# Nanobody variants against CcmE

The target is cytochrome c-type biogenesis protein CcmE from Myxococcota.

Target sequence: MVLAAVAFLVFSSPDEGVLEYVYVDKVVASPDDYGEREFKVHGNVVEDSLRQDEAGDYHFVIEYKGKRLKVVYTDLLPDTFMEGGEVVMTGRLKDGDTLHSKEMTAKCPSKYEEEPGAPAKQS

Starting nanobody, numbered sequentially along the chain: QLQLVESGGGLVQAGGSMRLSCAASGFTFNPGMGWHRQAPGKQRELVAKINLRFTKYDDSVKGRFTISRDNTKNTVYLQMNSLKVEDTAVYYCAADDLGDDGEEYYWGQGTQVTVSS

Folding the sequences together gives this model.
């Protein structure tokens, strides 16, 4: 009965559960612990690391406490994305050293972000 | 009123190139824009989209298609290279209103792209 109840809970759990949330330094310290599963990773985008390859995918590096993780991002980056900015990436490790991601949150700093030249809304 | 005017479609041989254009008017902000396509008997699918700074492509067109925009003309382009017969579809320009939390999509009437072998 106990084994059947545990199996039922595992198979009945929704796939939309909370993903593991970690900082870059933990991922880099023990990459094998993440295998091919999806997780969330928090870090800052390294200045001057963003590029777009010929396939149109974005490459950049995120860091935390001096540890760095390469990212390949295959969806649309939000307009609020900034090198030097804080991000939470959702993705999977590939080859033990590169995060492949399609989803992120680009965190705002405590100050208001201003978009230069944006027109005022018309009434 | 938001208006999307598409141009550039037609017939092209496999391996060829074609450029689509979509001019947007009536916006108070620069919209997110993109291209979708619908082949006969299939669902409409995303091809490419672009916001003010960044782009995304469907896997089936990566490396062959390039989306770009001219913000001074509020026009988006789709450069299609190395065309294949499976790229045959009606191509629709789409725009959304990024100024507020609303998610309103506006669609053009579509332009036919036919790739012959």
């Amino acid at each position: 009965m106990v084994l059947a109840a545990v199996a039922f809970l595992v198979f009945s759990s929704p796939d939309e559960g909370v993903l593991e949330y970690v900082y870059v330094d933990k991922v880099v310290a023990s990459p094998d612990d993440y295998g091919e599963r999806e997780f969330k990773v928090h870090g800052n985008v390294v200045e001057d690391s963003l590029r777009q390859d010929e396939a149109g995918d974005y490459h950049f590096v995120i860091e935390y406490k001096g540890k760095r993780l390469k990212v390949v991002y295959t969806d649309l980056l939000p307009d609020t994305f900034m090198e030097g900015g804080e991000v939470v990436m959702t993705g999977r490790l590939k080859d033990g050293d590169t995060l492949h991601s399609k989803e992120m949150t680009a965190k705002c700093p405590s100050k208001y972000e201003e978009e230069p030249g944006a027109p005022a809304k018309q009434s | 009123q938001l208006q999307l005017v598409e141009s550039g479609g037609g017939l092209v041989q496999a391996g060829g190139s074609m450029r689509l254009s979509c001019a947007a008017s009536g916006f108070t902000f620069n919209p997110g824009m993109g291209w979708h396509r619908q082949a006969p008997g299939k669902q409409r699918e995303l091809v490419a989209k672009i916001n003010l700074r960044f782009t995304k492509y469907d896997d089936s067109v990566k490396g062959r298609f390039t989306i770009s925009r001219d913000n001074t003309k509020n026009t988006v382009y789709l450069q299609m290279n190395s065309l294949k017969v499976e790229d045959t579809a009606v191509y629709y320009c789409a725009a959304d209103d990024l100024g507020d939390d609303g998610e309103e999509y506006y669609w053009g009437q579509g332009t036919q792209v036919t790739v012959s072998s």

All structures and binding effects described here are computed predictions, and none has been measured.

## CDR1

The first variant makes the change T28->V in the binder's CDR1, where the threonine has no lasting contact with the target. It is predicted to impair binding, so the starting design remains the current lead. The variant cannot be placed reliably on CcmE, and the contacts do not explain why.

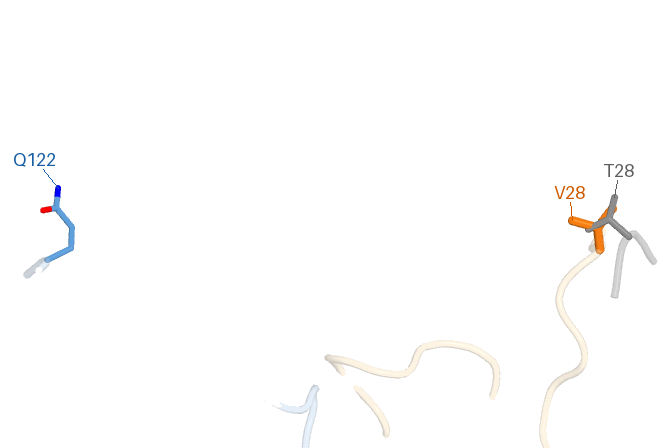
T28->V is shown with target Q122, with the old side chain in gray, the new one in orange and the target in blue. Throughout, dashed lines are the polar contacts of just the one model drawn; the description keeps to bonds found in a majority of the models.

G32->V alters another CDR1 residue that makes no consistent contact with CcmE. Predicted binding is improved, and this variant becomes the current lead. The valine only grazes target L76. It may add a little hydrophobic contact or restrict a backbone that glycine leaves flexible.

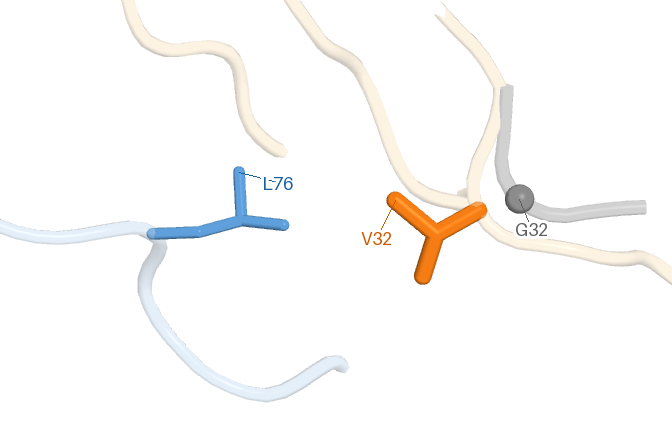
G32->V is shown beside target L76.

## CDR2 against the target strands

T55->R replaces a CDR2 threonine that hydrogen bonds to target Q52 and Y58, with a further bond from its backbone to Y58. Predicted binding is reduced, and the change is dropped. Arginine keeps only the backbone bond. Elsewhere, binder K62 gains a hydrogen bond to the backbone of target E54, and binder K56 loses its salt bridge to target D75. Threonine's short reach probably suits these strand residues better than a long, flexible side chain does.

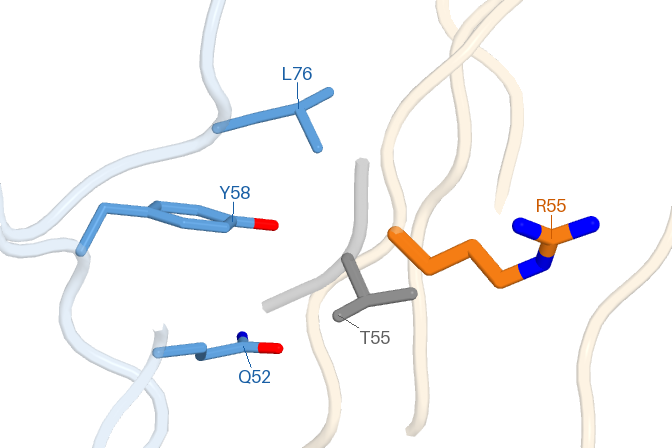
T55->R is shown with target Q52, Y58 and L76.

## CDR2 along the target loop from D75 to F81

Binder N51 rests against target L76 and D79 and hydrogen bonds to the backbone of L77. The change N51->L is predicted to be severely damaging and is not kept. No dependable binding geometry emerges. Leucine is close to asparagine in size but has no amide, which suggests that the position needs hydrogen bonding as well as bulk.

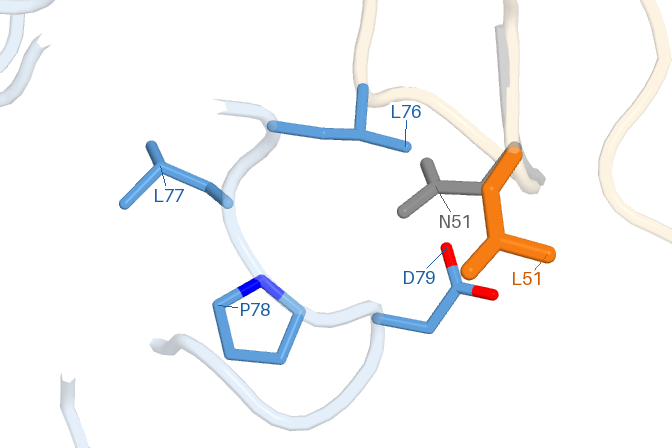
N51->L is laid onto the earlier design's pose, with target L76, L77, P78 and D79.

K49->R exchanges one positive side chain for another where the binder's lysine lies against target L76. Predicted binding falls sharply, so the lysine stays. The modelled complex is too uncertain to give new contacts. Charge alone is apparently insufficient, and the broader guanidinium group may fit poorly beside L76.

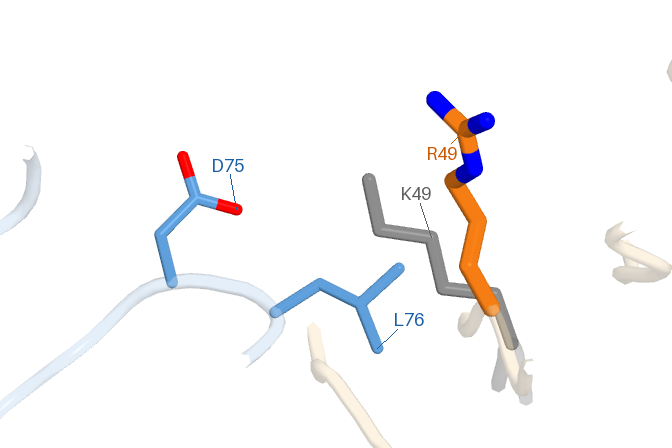
K49->R is shown with target D75 and L76.

N51->A shortens the binder asparagine that contacts target L76, D79 and the L77 backbone. This is predicted to impair binding greatly, and the current lead stands. The variant has no reliable placement. Since a small side chain fares badly just as leucine does, loss of the amide is a likelier common cause than crowding.

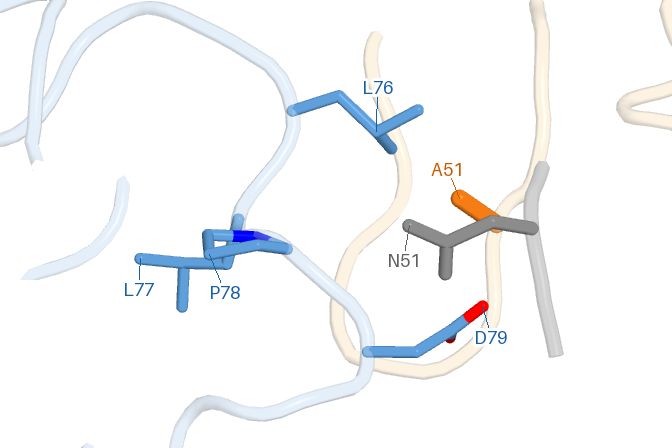
N51->A is overlaid on the earlier design's pose beside target L76 to D79.

R53->F puts an aromatic ring in place of a binder arginine whose side chain hydrogen bonds to the backbone of target D79 and F81, and whose own backbone bonds to D79. A large loss of binding is predicted, and arginine is retained. How the variant would sit on CcmE is unclear. Phenylalanine has no side-chain donors for the loop's carbonyl groups, which plausibly accounts for the loss.

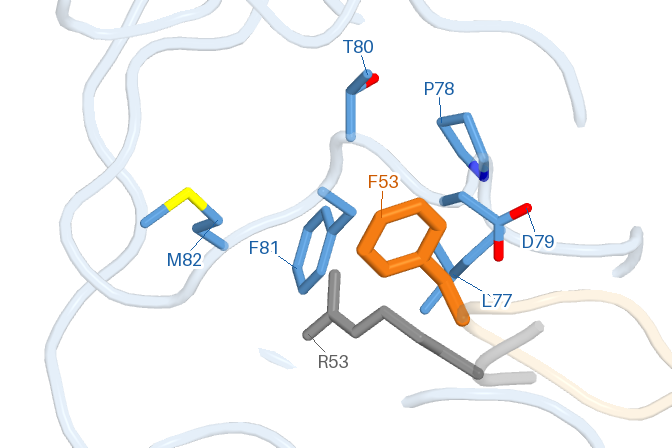
R53->F is laid onto the earlier design's pose alongside target L77 to M82.

## CDR2 near target G56

Y57->L changes a binder tyrosine that leans on target G56. The change is predicted to be advantageous and joins G32->V in the current lead. Leucine itself makes no persistent target contact, while neighbouring binder K56 trades its salt bridge with target D75 for a hydrogen bond to the T74 backbone. The benefit may be indirect, with removal of the bulky ring letting this end of CDR2 settle differently.

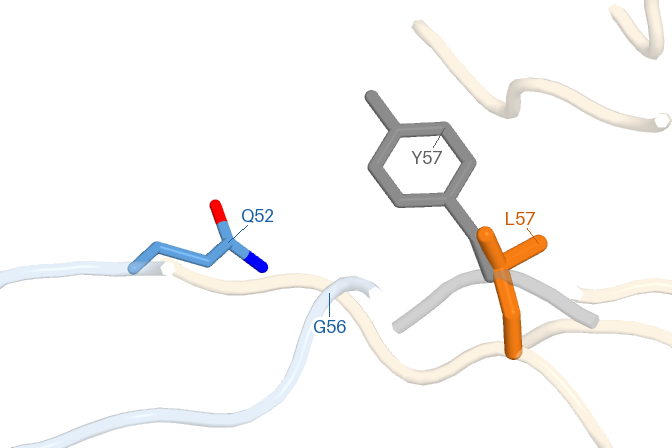
Y57->L is shown with target Q52 and G56.

## CDR2 around target D75, D79 and F81

R53->G removes the binder side chain that reaches the backbone of target D79 and F81. Predicted binding is greatly reduced, and the change is discarded. No trustworthy arrangement of the complex results. Glycine and phenylalanine differ widely in size, but both lack arginine's side-chain donors, so those hydrogen bonds probably matter. Glycine may also loosen the loop.

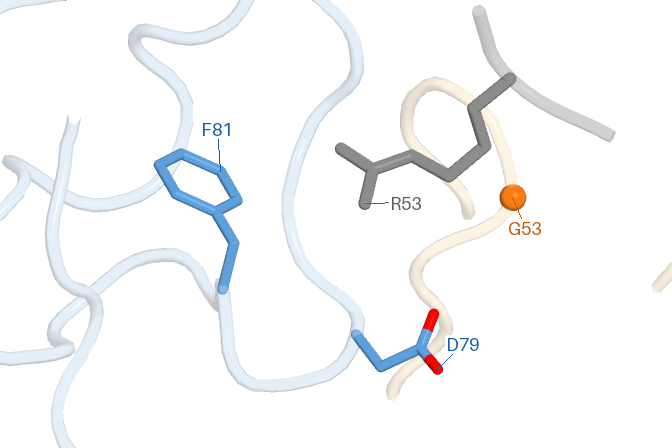
R53->G is shown with target D79 and F81.

In the current lead, binder K49 forms a salt bridge with target D75. Reversing its charge with K49->E is predicted to be highly damaging, so K49 is kept. The variant's position on the target is unresolved. Glutamate would remove the salt bridge and bring a negative charge near D75, likely turning attraction into repulsion.

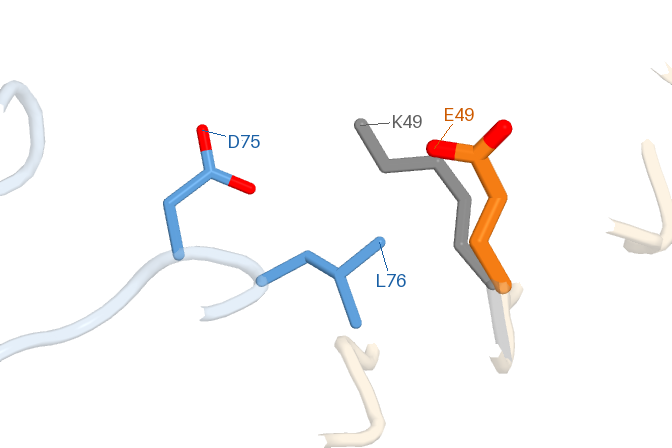
K49->E is overlaid on the earlier design's pose next to target D75 and L76.

K49->L replaces the same partner of target D75 with a neutral, hydrophobic residue. It too is predicted to impair binding severely and is set aside. There is no dependable complex from which to read contacts. Taken together, the arginine, glutamate and leucine variants suggest that the site needs both lysine's positive tip and its slender chain.

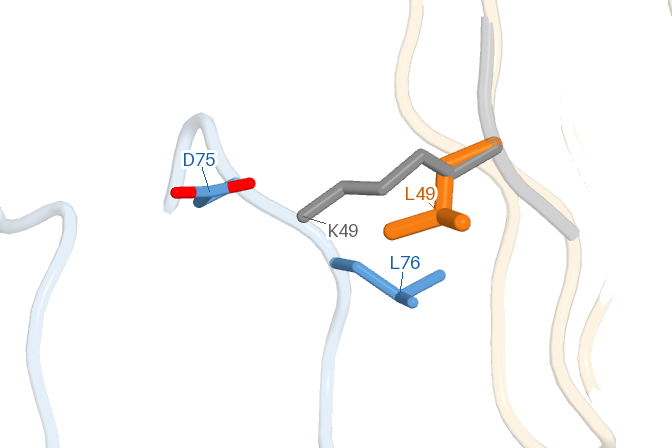
K49->L is laid onto the earlier design's pose, with target D75 and L76.

Binder K56 lies along target D75 and L76 and hydrogen bonds to the T74 backbone. With K56->E, predicted binding drops steeply, leaving the current lead in place. The binder finds no well-defined position. Glutamate cannot donate the bond to T74, and its charge is probably unwelcome beside D75.

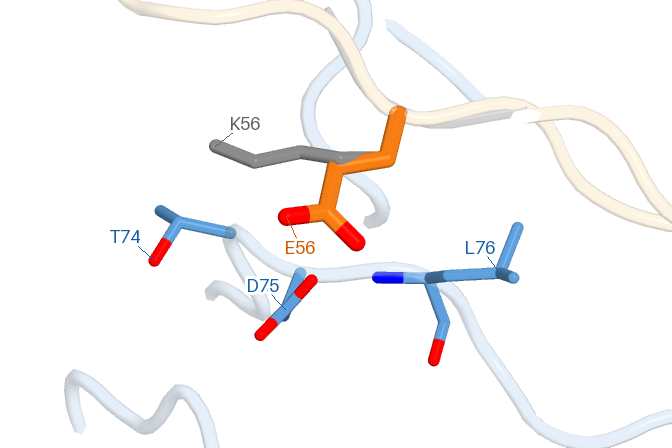
K56->E is superimposed on the earlier design's pose near target T74, D75 and L76.

N51->D swaps an amide for a carboxylate of nearly the same shape. In the current lead, this binder asparagine touches target L76 and D79 and hydrogen bonds to both D79 and the L77 backbone. The change is predicted to be very damaging and is not carried forward. The resulting complex is uncertain. Aspartate shares with leucine and alanine the lack of a side-chain hydrogen bond donor, the likely common problem, and it may also repel D79.

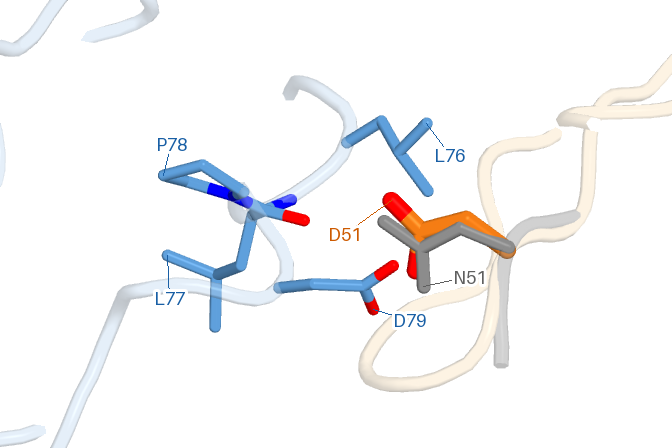
N51->D is laid onto the earlier design's pose beside target L76 to D79.

F54->V trims a binder phenylalanine that nestles among target Y58, L77, P78 and F81. Binding is predicted to be much weaker, so the ring stays. The variant yields no credible placement. Valine is also hydrophobic, but it is probably too short to fill this patch between the target's strand and loop.

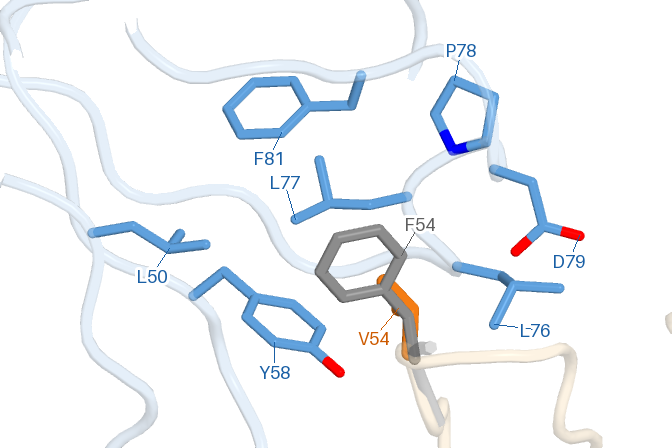
F54->V is overlaid on the earlier design's pose, among target residues including Y58, L77, P78 and F81.

## CDR2 beside target G56 and D57

L57->P replaces the binder leucine, which has no regular contact with CcmE. This is predicted to improve binding, and the variant becomes the current lead. Proline sits against target G56. Binder T55 gains a backbone hydrogen bond to target Q52, while binder K56 gives up its bond to the T74 backbone, touches target G56 and forms a salt bridge with target D57. Proline's constrained backbone may hold this stretch in a shape that suits the target.

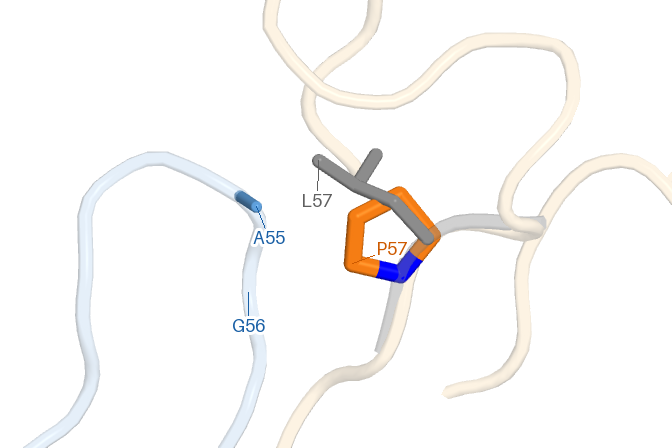
L57->P is shown with target A55 and G56.

K56->N alters the binder lysine that now contacts target G56, D57, T74, D75 and L76, including the salt bridge to D57. Predicted binding is strongly reduced, and the lysine is retained. Asparagine still touches D75 and L76 and hydrogen bonds to the T74 backbone, but the contacts with G56 and D57 are gone. Together with the glutamate variant, this suggests that a long, positive side chain is needed between the target's aspartates.

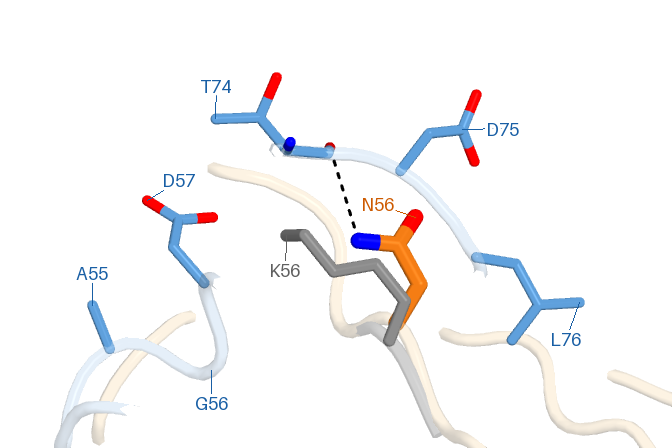
K56->N is shown with target A55 to D57 and T74 to L76.

## The whole interface

The best design overall carries G32->V/Y57->P relative to the start, and its predicted binding is greatly improved. Its complex is modelled with confidence.

Final sequence: QLQLVESGGGLVQAGGSMRLSCAASGFTFNPVMGWHRQAPGKQRELVAKINLRFTKPDDSVKGRFTISRDNTKNTVYLQMNSLKVEDTAVYYCAADDLGDDGEEYYWGQGTQVTVSS

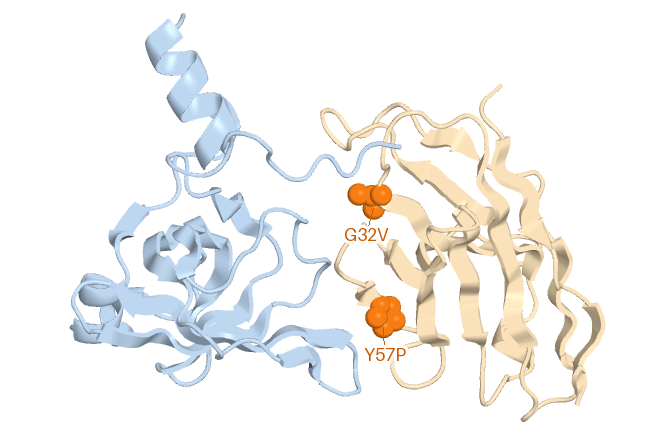
The final complex is shown with the target in pale blue, the binder in pale orange and the side chains from G32->V/Y57->P as orange spheres.

The predictions favor a binder whose CDR2, from position 49 to 57, carries the interface. Against the target's acidic residues they favor lysine at binder position 49, pairing with D75 and lying on L76, and at 56, pairing with D57. Along the target loop they favor side-chain hydrogen bond donors: asparagine at binder 51 for D79 and the L77 backbone, and arginine at 53 for the backbone of D79 and F81. Binder L52 adds a bond to D79 through its own backbone.

A large hydrophobic ring is favored at binder 54, against target Y58, L77, P78 and F81, and a short polar threonine at 55, beside target Q52 and Y58. At the margins, proline is preferred to leucine and leucine to tyrosine at binder 57, and valine is preferred to glycine at 32, perhaps through effects on loop shape.

The predictions argue against acidic side chains at binder 49, 51 or 56, loss of the donors at 51 or 53, and the neutral replacements tried for either lysine. They also disfavor valine at 28 or 54 and arginine at 49 or 55. Although this face of the target is acidic, a positive charge appears to help only on a side chain that fits its site.